Student: The target is a zinc-finger domain-containing protein from Streptomyces.

Target sequence: MAIEEEREAARRRAEERRPPPPDWLMERGIGAESPPVRVHQGWCDMAKGVRVKGISEDQARRALYGHVEACPFCNPDTALRVIPE

Starting antibody Fv: VH: EVQLQESGPSLVKPSQTLSLTCSVTGDSITSGAWSWIRKFPGNKLEYMGYILYSGTTGYHPSLKSRISITRDTSKNQYYLQLNSVTTEDTATYYCASANLDVWGAGTTVTVSS VL: DIVLTQSPATLSVTPGDSVSLSCRASQSISIQLHWYQQKSHESPRLLIKYADILESGIPSRFSGSGSGTDFTLSINSVETEDFGMYFCQQNRQNLRTFGGGTKLEIK

Modelled complex:
Amino acid sequence: MAIEEEREAARRRAEERRPPPPDWLMERGIGAESPPVRVHQGWCDMAKGVRVKGISEDQARRALYGHVEACPFCNPDTALRVIPE
Amino acid sequence: EVQLQESGPSLVKPSQTLSLTCSVTGDSITSGAWSWIRKFPGNKLEYMGYILYSGTTGYHPSLKSRISITRDTSKNQYYLQLNSVTTEDTATYYCASANLDVWGAGTTVTVSS
Amino acid sequence: DIVLTQSPATLSVTPGDSVSLSCRASQSISIQLHWYQQKSHESPRLLIKYADILESGIPSRFSGSGSGTDFTLSINSVETEDFGMYFCQQNRQNLRTFGGGTKLEIK
Repeated sequence: MAIEEEREAARRRAEERRPPPPDWLMERGIGAESPPVRVHQGWCDMAKGVRVKGISEDQARRALYGHVEACPFCNPDTALRVIPE
Repeated sequence: EVQLQESGPSLVKPSQTLSLTCSVTGDSITSGAWSWIRKFPGNKLEYMGYILYSGTTGYHPSLKSRISITRDTSKNQYYLQLNSVTTEDTATYYCASANLDVWGAGTTVTVSS
Repeated sequence: DIVLTQSPATLSVTPGDSVSLSCRASQSISIQLHWYQQKSHESPRLLIKYADILESGIPSRFSGSGSGTDFTLSINSVETEDFGMYFCQQNRQNLRTFGGGTKLEIK
């Protein structure tokens, strides 16, 4: 009982110190170069189970302008007003 | 051009399982993301859940104990199962692309004794 | 869970009137707010995507505005074919949600 209360308190402190999840994700392909594959919003379920890395909004914009694919489920290009042709 | 068509029973008894099929033409089901939506008699819309091209599903929290969305890529179809229905599940059911830009015509399901 | 609140619930107008419909989100959704029209016995029809982008084939009397939590759909000079239900919808999260709807009806 006291141990459970201490564990719960420790969990709350850890959660309070956790960095916020990234707003944008870069999906990378397999291979030595790890090529960029797709940009996602940070919440996107399409990004689960694949190789992803958090990126800044500026990095997301540059990737989309450079023709890295925008995820069709979370539409980061439209959300950032980076309109493809 | 992508088209979606719902099919299934129009009447289901309480406590039974509601099963609907969405047939997709004009594109492969594995190249898109797909969803089920329903409209209640009071003109309220509920996004029930989705199935992504990876097979990942997500469900409305109020339904997650009773709902299942699956697919059969060889038939180019995806499915809704809703268990233990009550009269509160009476609605028009739509299949749609997950981004809701393409919709089926809808099928009305009444849950009644 | 993102709740969208639409107002008014019903809007009674004469053809030729200009109207505005409100949608408010329970938390910021940036510009990820979309507007749909649904007439009797039809499927919903996308009107406006991402707050202010008019969908192809939609008359220019429809327009959208807003960001964050407050969004507006405007119809300049309502026509008889515009009567029906209007819904807002957000895609700021995996689970989409709809507003409760506004019924646009003839006075």

Tutor: Every structure and binding outcome here comes from computation rather than measurement.

Student: Numbering each chain sequentially, with HC for heavy and LC for light, could you estimate whether HC L52R strengthens, weakens or preserves binding?

Tutor: Weakens it greatly, by this estimate. In CDR-H2, the leucine lies against target D45, M46 and F73, while the arginine variant has no reliable placement. A long, charged side chain probably suits this largely greasy patch poorly, despite the nearby aspartate.

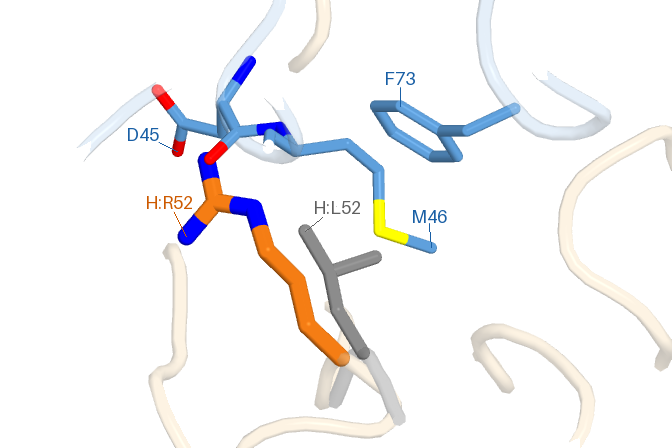
HC L52R overlaid on the earlier pose near D45, M46 and F73, with the old side chain gray, the new one orange and target residues blue. Dashes in these pictures mark polar contacts in a single prediction; some don't hold up in repeat predictions, and the text doesn't count them.

Student: Would LC N94R be preferred over the incumbent, still the starting design?

Tutor: No, the incumbent is predicted to bind far better. This CDR-L3 asparagine hydrogen-bonds to the backbone of target W43 and D45, bonds again to D45, and nestles against both and F73. Arginine leaves the pose uncertain, perhaps because it cannot reproduce those short-range bonds.

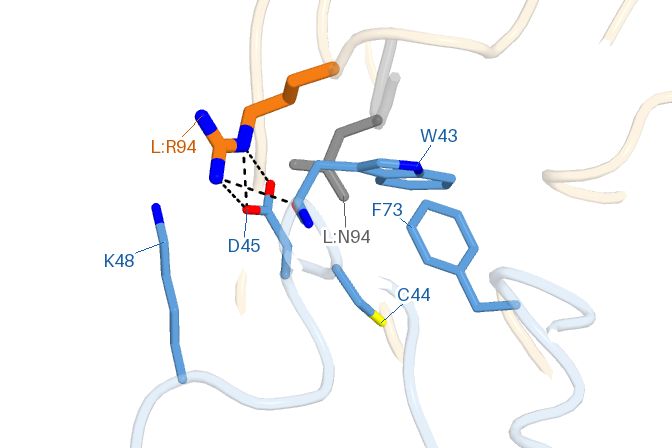
LC N94R beside target W43, C44, D45, K48 and F73.

Student: I'm curious whether LC D52S leaves the target bound more firmly.

Tutor: No, less firmly in the prediction. The CDR-L2 aspartate forms a salt bridge with target R81, whereas serine makes no lasting contact. LC I31 also loses target A79 and R81, so the charge pair may steady this edge of the starting interface.

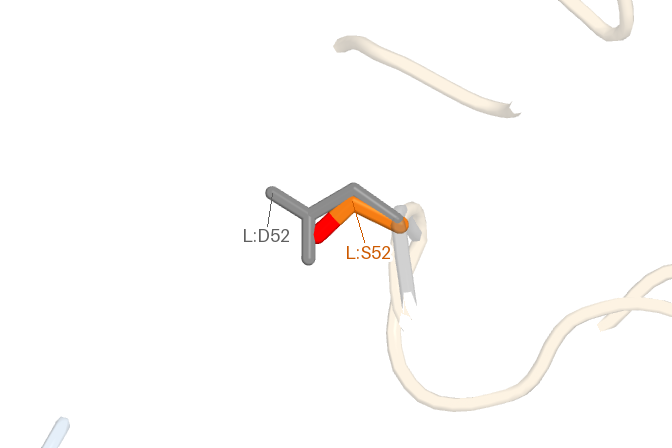
LC D52S with the old binder overlaid on the new pose and no target residue close enough to draw.

Student: Does the variant with HC N99D and LC R96K enhance binding?

Tutor: No, it sharply reduces predicted binding. HC N99 in CDR-H3 hydrogen-bonds to target N75 and the P72 backbone. LC R96 in CDR-L3 rests against target F73 and bonds to its backbone. The variant has no dependable pose. Aspartate loses a hydrogen-bond donor and lysine lacks arginine's flat tip, so either could be responsible.

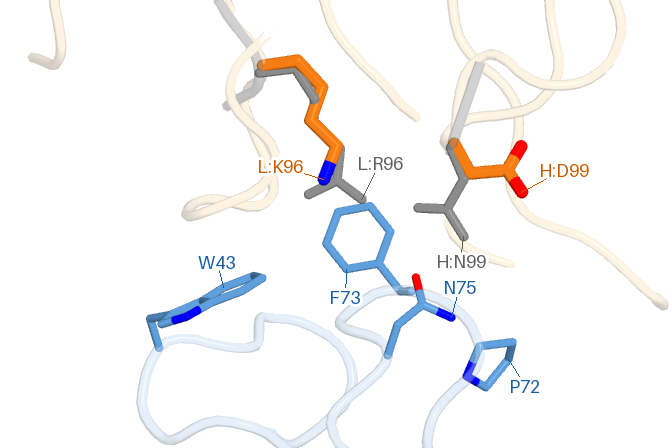
HC N99D and LC R96K overlaid on the earlier pose near target W43, P72, F73 and N75.

Student: What is your estimate for HC Y53S with LC N94T?

Tutor: Much weaker binding, by this estimate, with no settled pose. The CDR-H2 tyrosine touches target M46, which serine may be too short to reach. Threonine is polar but lacks the amide that LC N94 offers W43 and D45. I cannot separate the two effects.

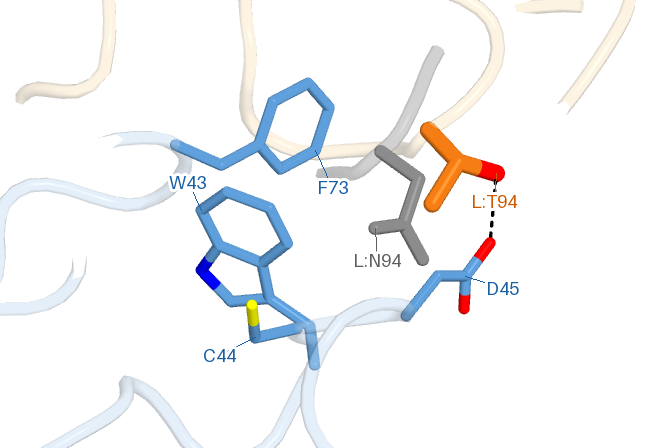
LC N94T beside target W43, C44, D45 and F73.

Student: Would HC A98I with LC Q32Y be preferred?

Tutor: No, the incumbent is expected to bind far better. HC A98 in CDR-H3 sits against target F73, while LC Q32 in CDR-L1 hydrogen-bonds to target Q41 and touches A79. Both replacements are bulkier, so crowding is plausible, but the variant's placement is too uncertain to confirm it.

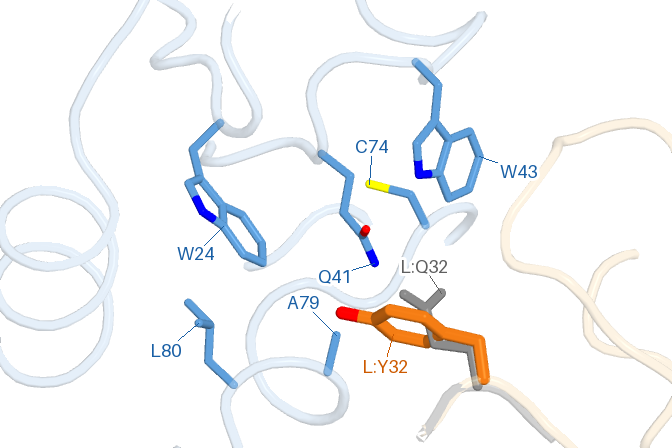
LC Q32Y overlaid on the earlier pose near target W24, Q41, W43, C74, A79 and L80.

Student: Do HC Y50L and LC N94V together hold the target more firmly?

Tutor: No, far less firmly, as modelled. HC Y50 in CDR-H2 hydrogen-bonds to target D45 and leans on F73. Neither new side chain can hydrogen-bond, so D45 presumably loses partners on both chains, though no trustworthy pose emerges.

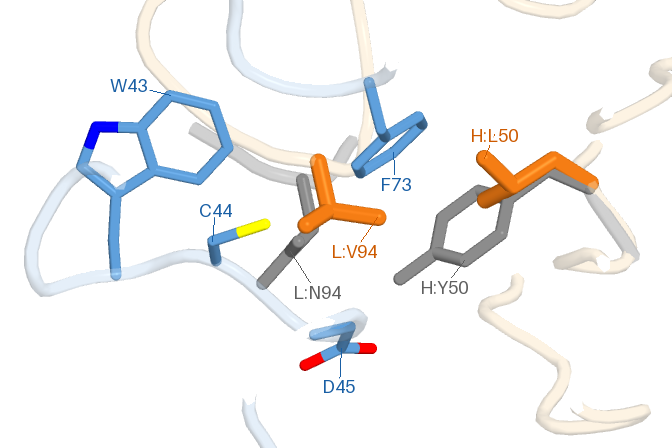
LC N94V and HC Y50L overlaid on the earlier pose near target W43, C44, D45 and F73.

Student: Does HC Y50R with LC I53T enhance binding?

Tutor: No, predicted binding falls steeply, and the pose is unresolved. Arginine could in principle pair with target D45, but it gives up the aromatic ring against F73. LC I53 in CDR-L2 only grazes target T78, so I suspect the HC swap, without proof.

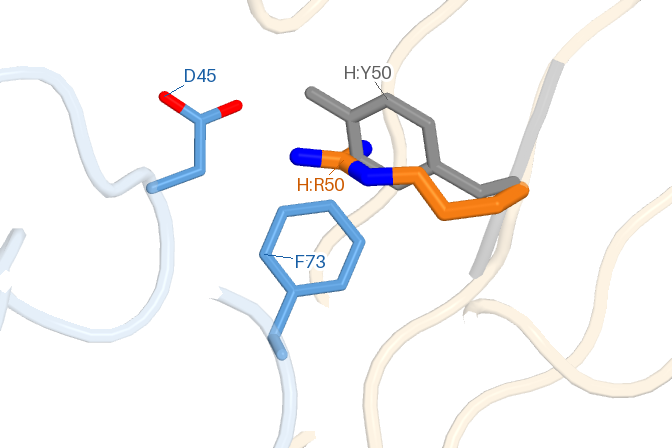
HC Y50R overlaid on the earlier pose near target D45 and F73.

Student: Does LC N94H strengthen, weaken or preserve binding?

Tutor: Weakens it greatly, by this estimate, leaving no convincing pose. Histidine can donate and accept hydrogen bonds, but its ring probably cannot meet target W43 and D45 with asparagine's geometry.

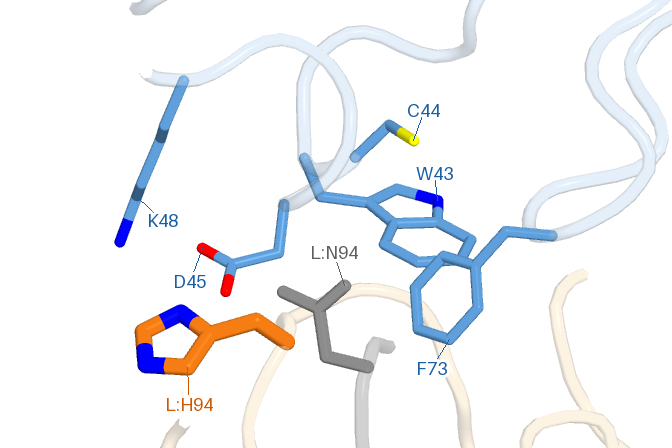
LC N94H beside target W43, C44, D45, K48 and F73.

Student: Would HC Y53Q with LC Y50N be preferred?

Tutor: Yes, it is predicted to bind better and becomes the incumbent. HC Q53 keeps the contact with target M46. In CDR-L2, LC Y50 touches target T78 and A79, whereas asparagine touches only T78. LC I31 and LC Q32 now reach T78, and the latter bonds to the target C74 backbone.

There are losses too: the bond from HC N99 to N75, the contact of LC I31 with A79, and the salt bridge from LC D52 to R81. A smaller LC residue 50 may let the light chain settle differently, but neither swap can be credited alone.

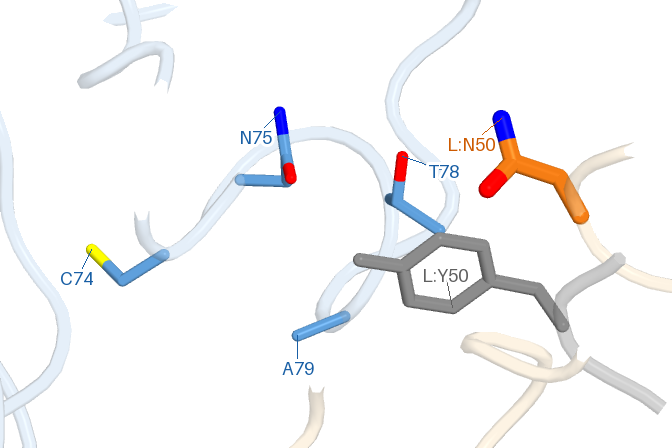
LC Y50N beside target C74, N75, T78 and A79.

Student: With those two carried forward, I'm curious whether HC N99I leaves the target bound more firmly.

Tutor: Yes, more firmly in the prediction, so it joins the incumbent. Asparagine's remaining hydrogen bond, to the target P72 backbone, gives way to isoleucine lying against P72 and F73. Those nonpolar rings plausibly favor a hydrophobic neighbor. LC N50 also gains a bond to T78 and LC N91 one to the F73 backbone, while LC R92 loses its backbone bond to W43.

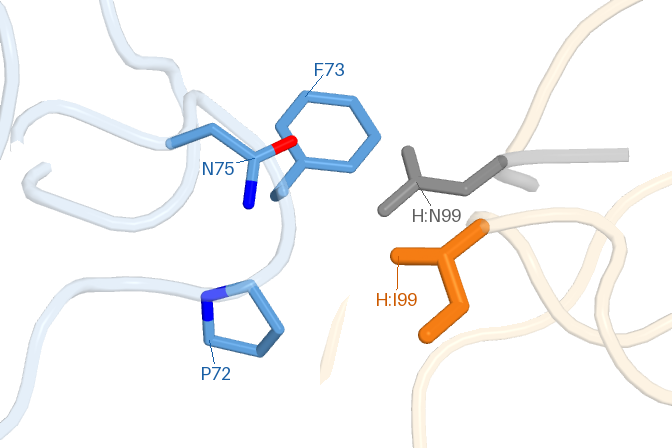
HC N99I beside target P72, F73 and N75.

Student: Does adding HC Y50K and HC L52N enhance binding?

Tutor: No, it greatly reduces predicted binding. Lysine replaces tyrosine's hydrogen bond to target D45 with a salt bridge and touches D45, M46 and F73. Asparagine bonds to the target D45 and K48 backbone and keeps M46, but loses leucine's contact with F73. HC A33 gains M46, while HC T56 loses D45 and LC Q32 loses Q41 and T78. The new polar bonds may not repay those losses and the cost of shedding water.

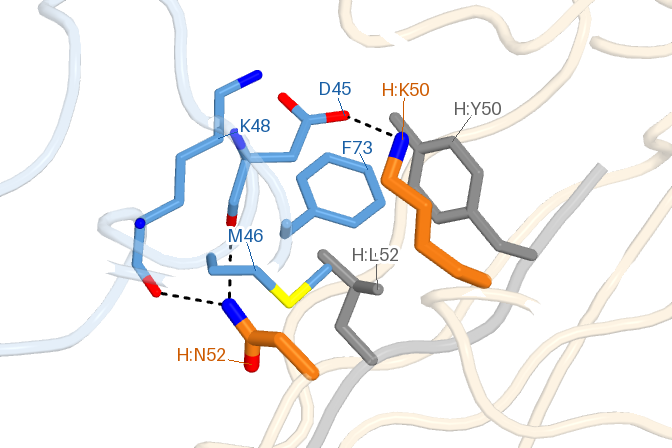
HC Y50K and HC L52N beside target D45, M46, K48 and F73.

Student: What is your estimate for HC A98S with LC R92P?

Tutor: Binding weakens greatly, by this estimate, and no clear pose remains. Serine brings a hydroxyl to where alanine meets target F73. LC R92 only brushes target Q41, W43 and A79, but proline could distort CDR-L3, which also carries LC N94. Either might matter.

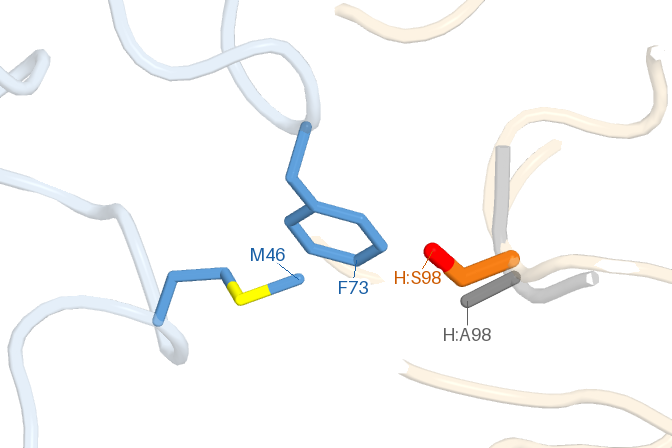
HC A98S overlaid on the earlier pose near target M46 and F73.

Student: Would LC I31L with LC N94S be preferred?

Tutor: No, the incumbent is predicted to bind far better. In CDR-L1, leucine keeps target T78 and adds R81. Serine, however, merely touches W43, losing all of asparagine's hydrogen bonds and its contacts with D45 and F73. LC R92 regains its W43 bond, and HC T56 loses D45. The missing asparagine is the likelier cause, though it is not isolated here.

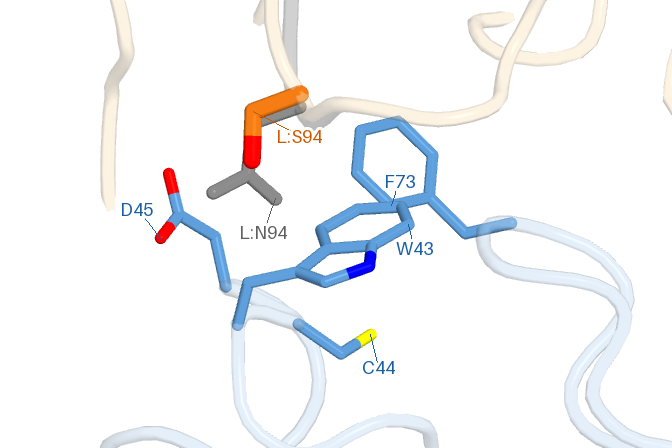
LC N94S beside target W43, C44, D45 and F73.

Student: Does LC N94I leave the target bound more firmly?

Tutor: No, far less firmly, as modelled, with no credible placement. Isoleucine is close to asparagine in size, but its side chain cannot bond to target W43 or D45. Filling the space appears insufficient.

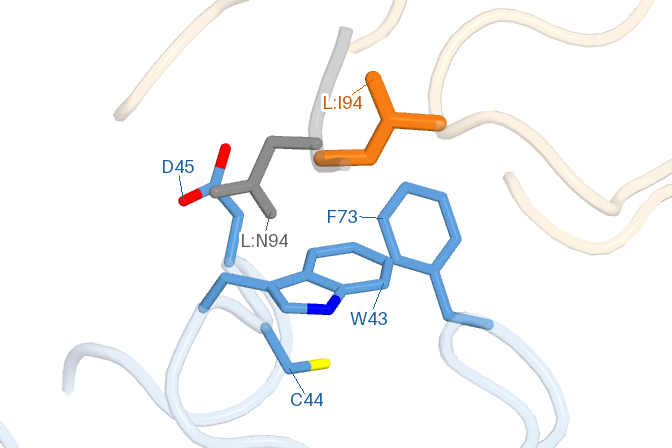
LC N94I beside target W43, C44, D45 and F73.

Student: Does LC N94H enhance binding on the present incumbent?

Tutor: No, it again sharply reduces predicted binding. This time a pose shows histidine touching only target W43, with asparagine's hydrogen bonds gone. LC S30 and LC R92 gain A79, and LC R92 bonds to W43, but HC I99 loses P72 and LC N50 its bond to T78. The disturbance seems to spread across both chains.

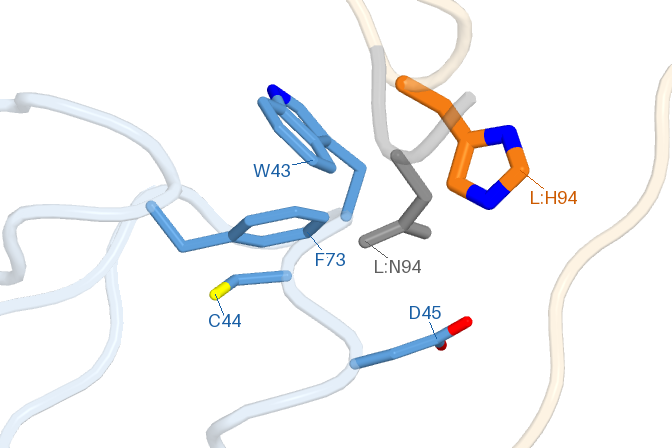
LC N94H beside target W43, C44, D45 and F73.

Student: Which design is best overall?

Tutor: The one carrying HC Y53Q, HC N99I and LC Y50N. It is predicted to bind far better than the start, with moderate confidence in its modelled interface.

Final sequence: VH: EVQLQESGPSLVKPSQTLSLTCSVTGDSITSGAWSWIRKFPGNKLEYMGYILQSGTTGYHPSLKSRISITRDTSKNQYYLQLNSVTTEDTATYYCASAILDVWGAGTTVTVSS VL: DIVLTQSPATLSVTPGDSVSLSCRASQSISIQLHWYQQKSHESPRLLIKNADILESGIPSRFSGSGSGTDFTLSINSVETEDFGMYFCQQNRQNLRTFGGGTKLEIK

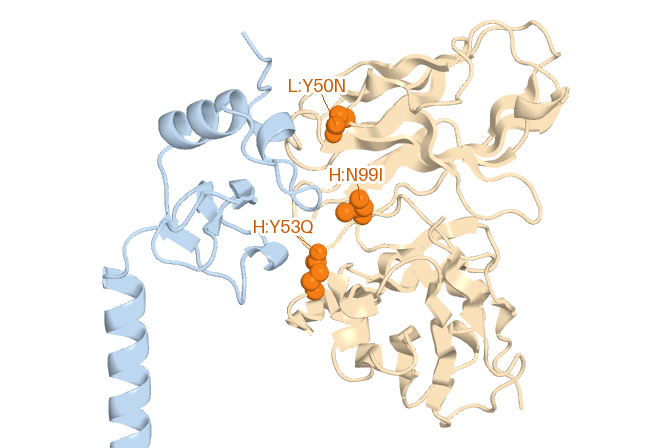
The final complex, with the target pale blue, the binder pale orange and side chains that differ from the start as orange spheres.

Student: What does this target want from a binder?

Tutor: The predictions favor a close fit to its loop residues W43, P72 and F73 and its helical D45 and M46. Above all, they favor asparagine at LC 94, bonding to W43 and D45; every variant replacing it fares far worse. Around F73 they favor aromatic HC Y50, which also bonds to D45, hydrophobic HC L52 and HC I99, small HC A98, and LC R96 and LC N91 bonding to the backbone. Amides suit the flanks, with LC Q32 at Q41 and C74, LC N50 at T78 and HC Q53 at M46. Support for several of these comes only from paired swaps or modelled contacts.

The predictions argue against putting positive charges at HC 50, HC 52 or LC 94 simply because D45 is near. They also disfavor serine at LC 52 in the starting design, although the best design does without the R81 salt bridge.